# Designing a minibinder for a hemerythrin-like protein

The target is a hemerythrin-like domain-containing protein from Sphaerotilaceae.

Target sequence: MSTLAWTDELVLNQPELDHTHEEFVALLNRYGDALDRGEDALPAFRELLAHTEEHFAMEERWMAATGFEPENCHSSQHAMVLNVMREVVRYADDLGDREPLTIVRTELSQWFPGHAEMMDAALVYTMQQRGFDPKTGECRDPAASALTASDAGTGAPREAVSACGSTTCGH

Starting binder sequence: QAEADASELAAFLEAILEQFSLLKRFYLRLFKYMKRKDYDSETFIAVFKRFLDFYRDVSEVLRRRRRRAR

The predicted pose of the binder on its target:
Amino acid sequence: MSTLAWTDELVLNQPELDHTHEEFVALLNRYGDALDRGEDALPAFRELLAHTEEHFAMEERWMAATGFEPENCHSSQHAMVLNVMREVVRYADDLGDREPLTIVRTELSQWFPGHAEMMDAALVYTMQQRGFDPKTGECRDPAASALTASDAGTGAPREAVSACGSTTCGH
Amino acid sequence: QAEADASELAAFLEAILEQFSLLKRFYLRLFKYMKRKDYDSETFIAVFKRFLDFYRDVSEVLRRRRRRAR
Repeated sequence: MSTLAWTDELVLNQPELDHTHEEFVALLNRYGDALDRGEDALPAFRELLAHTEEHFAMEERWMAATGFEPENCHSSQHAMVLNVMREVVRYADDLGDREPLTIVRTELSQWFPGHAEMMDAALVYTMQQRGFDPKTGECRDPAASALTASDAGTGAPREAVSACGSTTCGH
Repeated sequence: QAEADASELAAFLEAILEQFSLLKRFYLRLFKYMKRKDYDSETFIAVFKRFLDFYRDVSEVLRRRRRRAR
């Protein structure tokens, strides 16, 4: 039984992000399988952490390119998860305490689907609205997209967008 | 259409708050473990405080909308 099953509910239809998320789920399952077999899970967890650091950095570059404030609702979840994962490795390496590895498996598996379906989906939507191309790193219409994200036709009200750190500060 | 949009917003904000609540419980569970082991938790607390600021901001938006709906 896998720690987290890949399902169509995780698909965001952004190729780079969907591939990265498939890799995250596979790495989470490898670490969980090591725990289930009574093997040392720390090497697999290190791979998951390294992947997650690159994963979140990629998303945060996209956020910056599409007008999000550096500290926002989405990046605050990233910071919390990375801090936990880094502390898990530190406890194993520096303190000889591997118990945190068993604690965080279930929590990561419960957290990730909602994060992807809410936070990452909102990022993908914003990228589409601003014509952002992940391959070039550029937005086709950044000025008009910024106004659209805050007001017209997004379906998200201005207050919710502001609370999550999408910026209209340039006005 | 405006009523449907307002209902969708409330559901979106509630889902965001549920996601934050799940992560809050996750973080506190590990924090409790750290305190029982007398581990240094200064960085943990600093990151958690920033997270709580955003949680409070989203909660405030939802409360304002519920008040207007009355």

All structures and binding outcomes here are computed predictions, not measurements.

## The end of helix 1 and the loop

Trial 1 makes L30P in the starting design, our first parent (the best design so far). Leu30, in the binder's helix 1, touches target Val84. What does L30P do to predicted binding?

Result: It weakens it greatly. The model finds no reliable bound arrangement, probably because proline, which lacks a backbone NH, disrupts the helix.

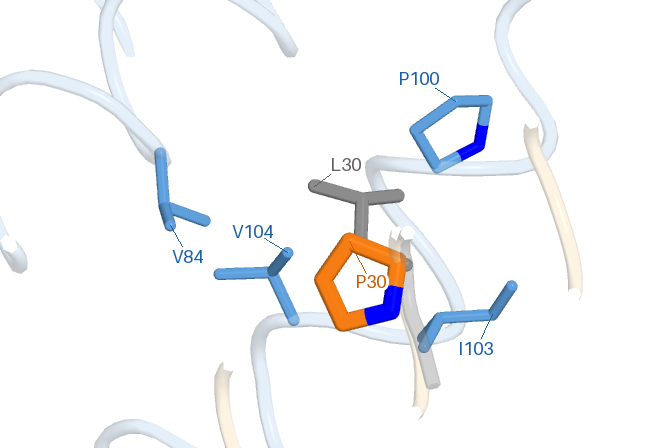
L30P near target Val84, Pro100, Ile103 and Val104, with the old side chain gray, the new one orange and target residues blue. Here and below, any dashes link polar atoms that lie close in one sampled model; a bond that most other predictions lack is treated as absent in the text.

Trial 2 makes Y39L in the binder's loop, where Tyr39 rests against target Tyr91 and Leu95. Does it cost us any predicted binding?

Result: Yes, some is lost. The binder can no longer be placed with confidence, suggesting that hydrophobicity alone is not enough here.

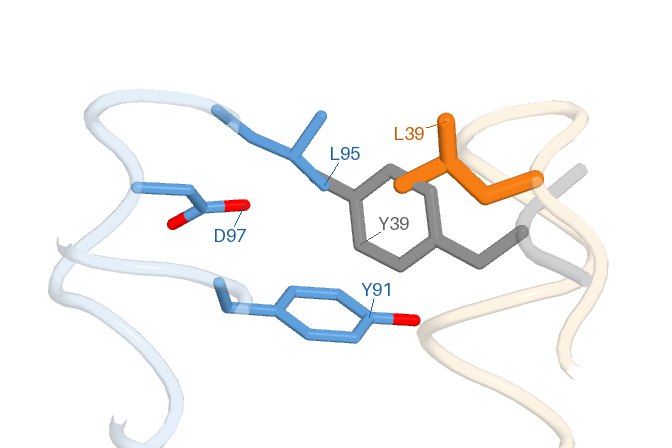
Y39L beside target Tyr91, Leu95 and Asp97.

Trial 3 makes M34I in helix 1, where Met34 touches target Tyr91. Would one anticipate a drop in predicted binding relative to the parent?

Result: No, better binding is predicted, and this becomes the parent. Ile34 keeps the Tyr91 contact, while binder Tyr39 gains one with target Asp97. A stiffer side chain of similar bulk may steady this corner.

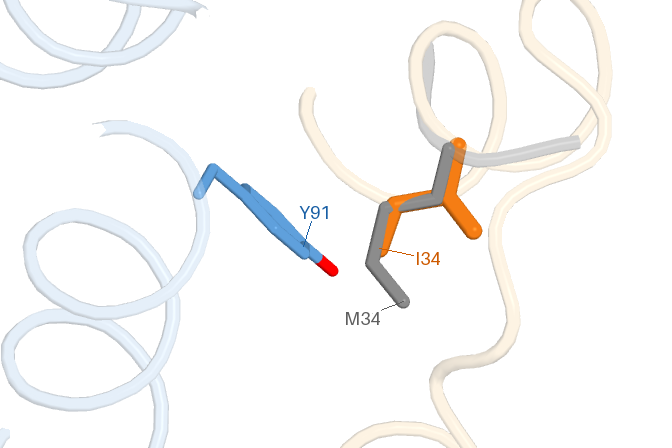
M34I beside target Tyr91.

## Helix 1 and its neighboring loop

Trial 4 makes L9F early in helix 1, where Leu9 has no consistent target contact. Does it push predicted affinity up or down?

Result: Up, and Phe9 joins Ile34 in the parent. The ring reaches Val161 in the target's tail, and binder Gln19 gains contact with target Met118. The added nonpolar contact may explain the gain.

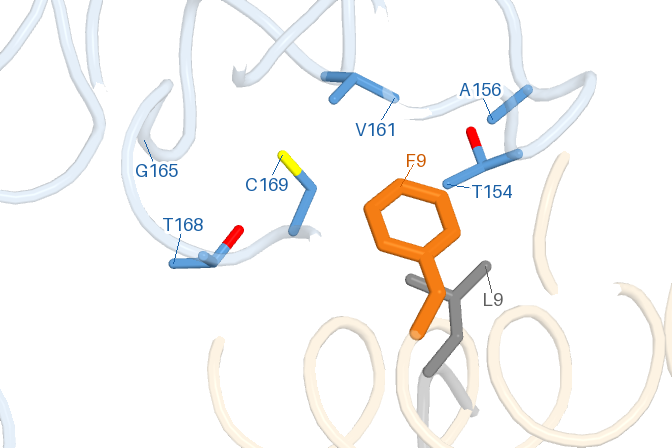
L9F with target tail residues including Ala156, Val161 and Cys169.

Trial 5 makes F20N in mid-helix 1, where Phe20 lies against target Cys73, Gln77, Met80 and Met119. True or false: predicted binding weakens?

Result: True, by a wide margin. No dependable complex emerges. Small, polar asparagine probably cannot cover this largely nonpolar patch.

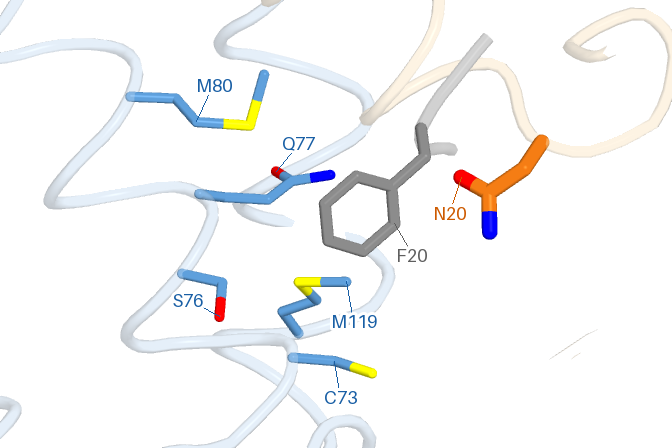
F20N, laid onto the parent's pose, with target Cys73, Gln77, Met80 and Met119.

Trial 6 makes F20L, putting leucine in place of the same ring. How does this affect modelled binding?

Result: It impairs it. Leu20 only grazes target Gln77, the binder shifts, and its Gln19 and Leu30 lose contact with target Met118 and Val84, respectively. Leucine is nonpolar but seems too small.

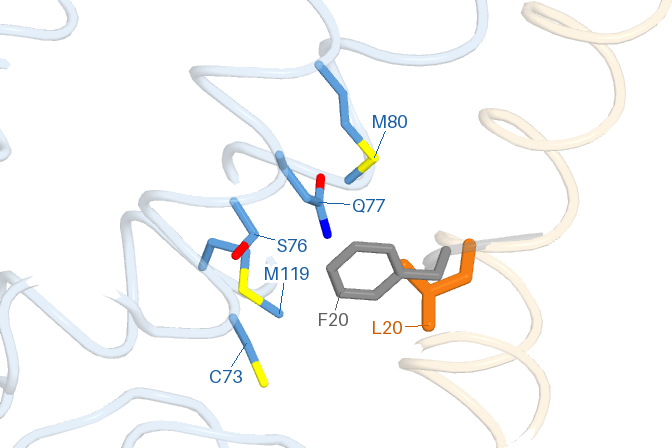
F20L with target Cys73, Gln77, Met80 and Met119.

Trial 7 makes Y39H. In this parent, Tyr39 touches target Tyr91, Leu95 and Asp97, and hydrogen-bonds to Asp97. What does Y39H do to predicted binding?

Result: It weakens it sharply, leaving the binder's placement uncertain. Histidine can donate a hydrogen bond, but may lack tyrosine's reach.

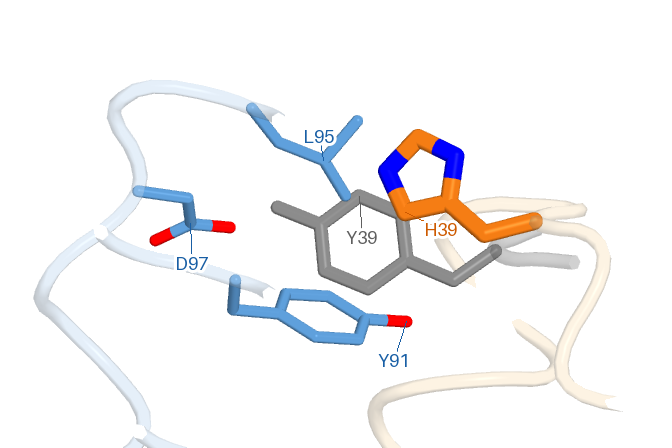
Y39H beside target Tyr91, Leu95 and Asp97.

Trial 8 makes I34V, shortening the side chain that touches target Tyr91. Does it cost us any predicted binding?

Result: Yes, so Ile34 stays. Val34 still meets Tyr91, so the contacts alone do not explain the loss. With one carbon fewer, it may fit less snugly.

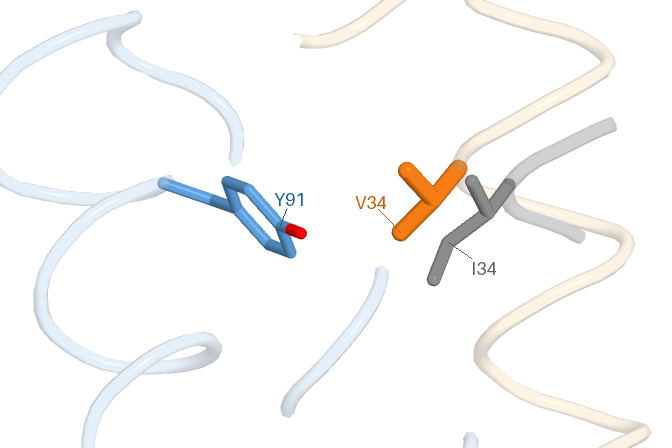
I34V beside target Tyr91.

Trial 9 makes F20Y, adding a hydroxyl to the ring that faces target Cys73, Gln77, Met80 and Met119. Would one anticipate a drop in predicted binding relative to the parent?

Result: Yes, weaker binding is predicted. Tyr20 hydrogen-bonds to target Ser76 and the Cys73 backbone but leaves both methionines. The binder shifts, gaining a salt bridge from its Arg50 to target Glu71 while its Leu23 and Tyr27 lose interactions with Met80. The new polar bonds apparently do not repay the lost packing.

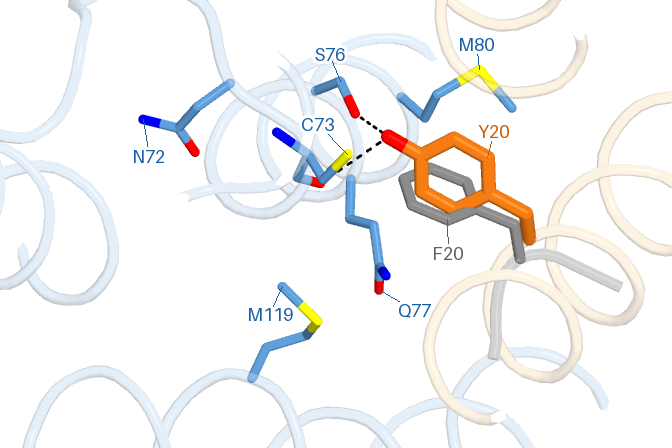
F20Y with target Cys73, Ser76, Gln77, Met80 and Met119.

## The central face and its flanks

Trial 10 combines I16T and L23I in helix 1. Ile16 touches target Cys73 and Met118, and Leu23 touches target Gln77, Met80 and Trp111. Does the pair push predicted affinity up or down?

Result: Down. Thr16 meets Met119 instead, and Ile23 keeps leucine's partners. The binder moves, and its Asp40 and Ser41 lose hydrogen bonds to target Arg90 and Tyr91. Neither replacement can be singled out.

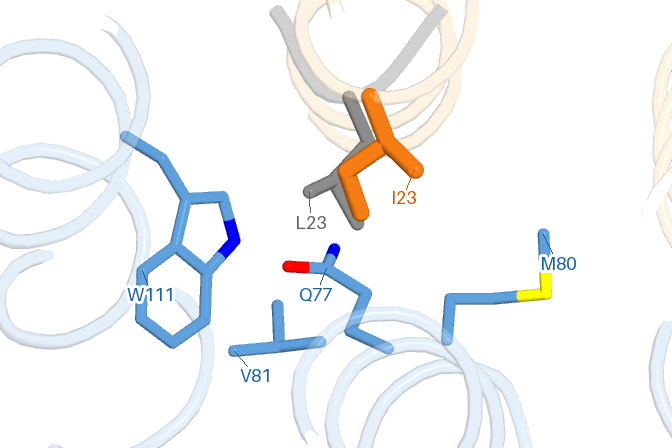
L23I with target Gln77, Met80, Val81 and Trp111.

Trial 11 makes F12S in helix 1, where Phe12 touches Cys164 in the target's tail. True or false: predicted binding weakens?

Result: True. Ser12 makes no lasting contact, the binder shifts, and its Gln19, Leu23 and Arg29 lose contact with target Met118, Trp111 and Glu107, respectively. The bulky ring may help seat the whole helix.

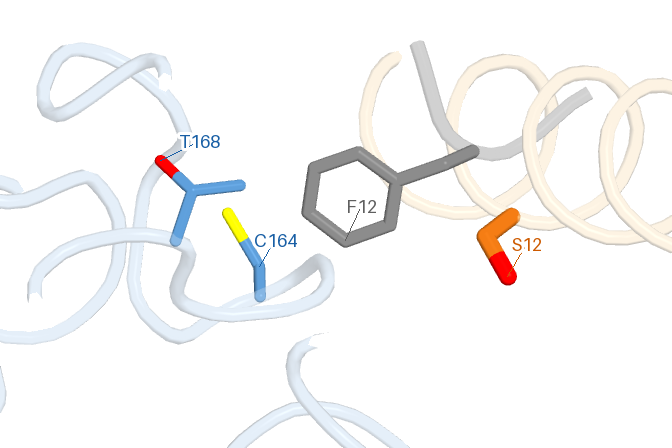
F12S near target Cys164 and Thr168.

Trial 12 makes D40L in the loop, where the Asp40 backbone hydrogen-bonds to target Arg90. How does this affect modelled binding?

Result: It impairs it. Leu40 finds no steady partner, and contacts with target Met80 and Met118 are rearranged. Since the lost bond came from the backbone, aspartate may help by shaping the loop.

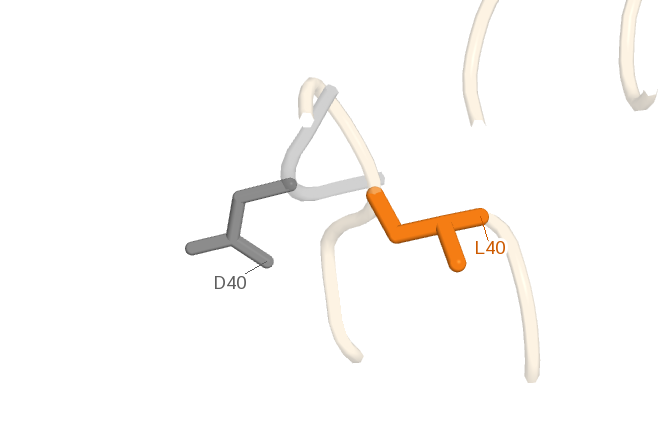
D40L, with no target residue close enough to be drawn.

Trial 13 combines L23Y with F54L. Leu23 touches target Gln77, Met80 and Trp111, while Phe54, in helix 2, touches target Cys73. What does the pair do to predicted binding?

Result: It weakens it greatly. Tyr23 trades Gln77 for Val81, Leu54 keeps Cys73, and binder Phe20 loses target Met80. Crowding at position 23 or lost bulk at 54 could each contribute.

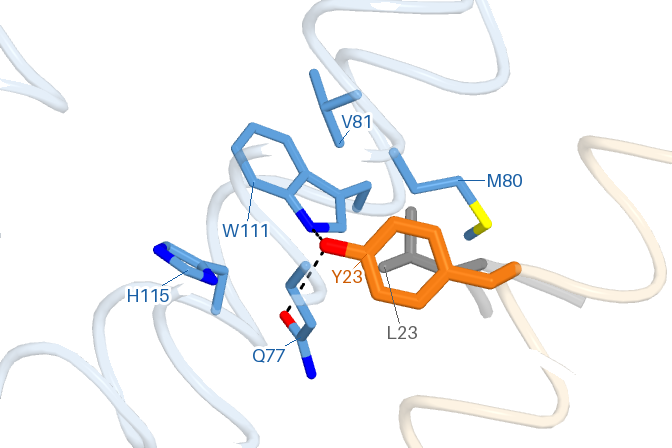
L23Y with target Gln77, Met80, Val81, Trp111 and His115.

Trial 14 makes Y39F, removing the hydroxyl from the tyrosine that touches target Tyr91 and Leu95 and hydrogen-bonds to Asp97. Does it cost us any predicted binding?

Result: Yes, a great deal, and the model cannot settle on a complex. Taken with the leucine and histidine variants, this suggests that the site needs both a ring and a hydroxyl able to reach Asp97.

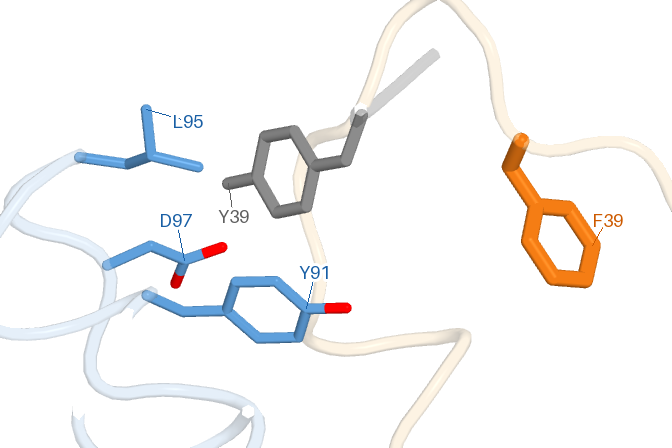
Y39F, laid onto the parent's pose, with target Tyr91, Leu95 and Asp97.

## Across both helices

Trial 15 makes F54H alone, changing the helix 2 ring that touches target Cys73. Would one anticipate a drop in predicted binding relative to the parent?

Result: Yes, much weaker binding is predicted. His54 meets target Ser76 instead, the binder shifts, and its Arg25 and Arg29 lose their hold on target Glu107. A smaller, more polar ring probably suits this spot poorly.

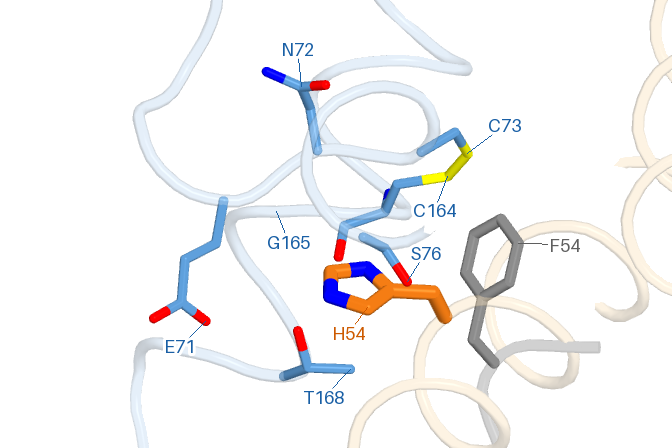
F54H with target Glu71, Asn72, Cys73 and Ser76.

Trial 16 makes E8Y early in helix 1, where Glu8 has no consistent target contact. Does it push predicted affinity up or down?

Result: Far down. Tyr8 also lacks a steady partner, yet the binder moves and its Arg25 loses the salt bridge to target Glu107. Direct contacts do not explain this effect.

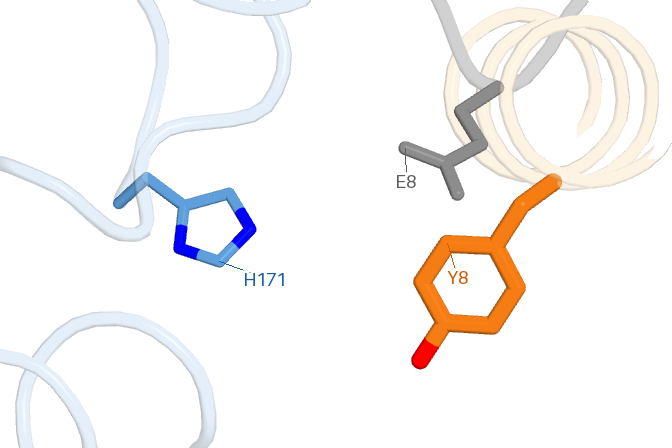
E8Y near target His171.

Trial 17 makes A15W in helix 1, where Ala15 just brushes target Met118. True or false: predicted binding weakens?

Result: False; it hardly changes, and the parent keeps Ala15. Trp15 rests on Met118, but binder Gln19 loses contact with target Gly114, perhaps cancelling any gain.

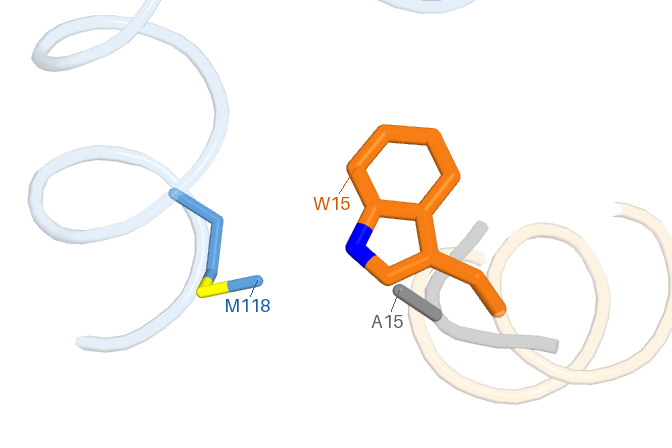
A15W beside target Met118.

Trial 18 combines Y27I and F44S. Tyr27, in helix 1, touches target Met80 and Val84 and hydrogen-bonds to Asn83 and the Met80 backbone. Phe44, in helix 2, touches target Val84 and Glu87. How does the pair affect modelled binding?

Result: It enhances it, and both replacements are kept. Ile27 only skims Val84, and Ser44 lightly touches target Tyr91 and Leu95. The binder repositions: its Phe12 and Ile16 gain target Met118 and Met119, and its Gln19 hydrogen-bonds to the target's Trp111 backbone, although the hydrogen bonds from binder Asp40 and Ser41 are lost. Removing two large rings may let the helices settle better, but neither replacement can be credited alone.

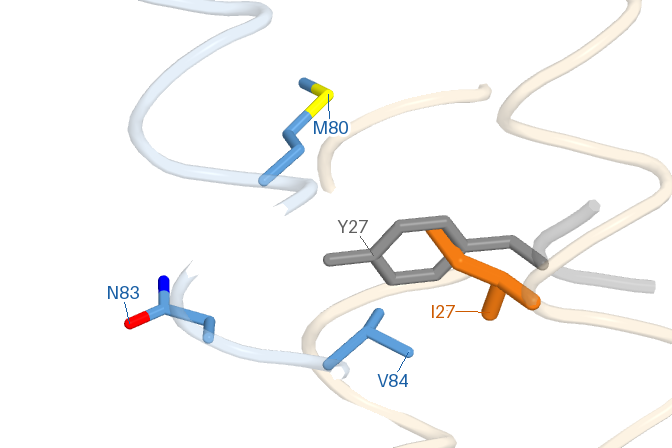
Y27I with target Met80, Asn83 and Val84.

## What the target wants

The best design carries L9F, Y27I, M34I and F44S. It is predicted to bind far better than the starting design, with a confidently modelled interface.

Final binder sequence: QAEADASEFAAFLEAILEQFSLLKRFILRLFKYIKRKDYDSETSIAVFKRFLDFYRDVSEVLRRRRRRAR

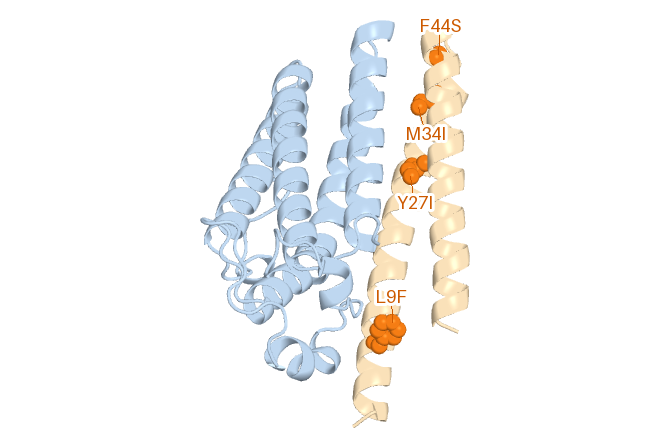
The whole final complex, with the target pale blue, the binder pale orange and side chains that differ from the start as orange spheres.

The predictions favor an unbroken helix 1 with a nonpolar face. Binder Phe12 and Ile16 cover target Met118 and Met119, Phe20 and Leu23 meet Gln77 and Met80, and Leu30 sits against Val88 and Val104. Position 20 prefers phenylalanine to smaller or more polar side chains. Phenylalanine is also favored at 9, though its contact with the target's tail does not persist in the final model.

Around target Tyr91 and Asp97, the predictions favor isoleucine at binder position 34 and, especially, tyrosine at 39. Binder Phe26, Tyr33 and the salt bridges from Arg25 and Arg29 to target Glu107 also contribute contacts, but these positions were never varied.

Smaller side chains at 27 and 44 are favored as a pair. With them, helix 2 lies differently: binder Phe51 and Phe54 meet target Val84 and Glu87, and Arg50 forms a salt bridge with Glu87.

Judged on the earlier parents, the predictions argue against proline at 30, serine at 12, histidine at 54, leucine at 40 and tyrosine at 8. Extra bulk at 15 brings no evident benefit, and new hydrogen bonds at 20 seem a poor trade for nonpolar packing.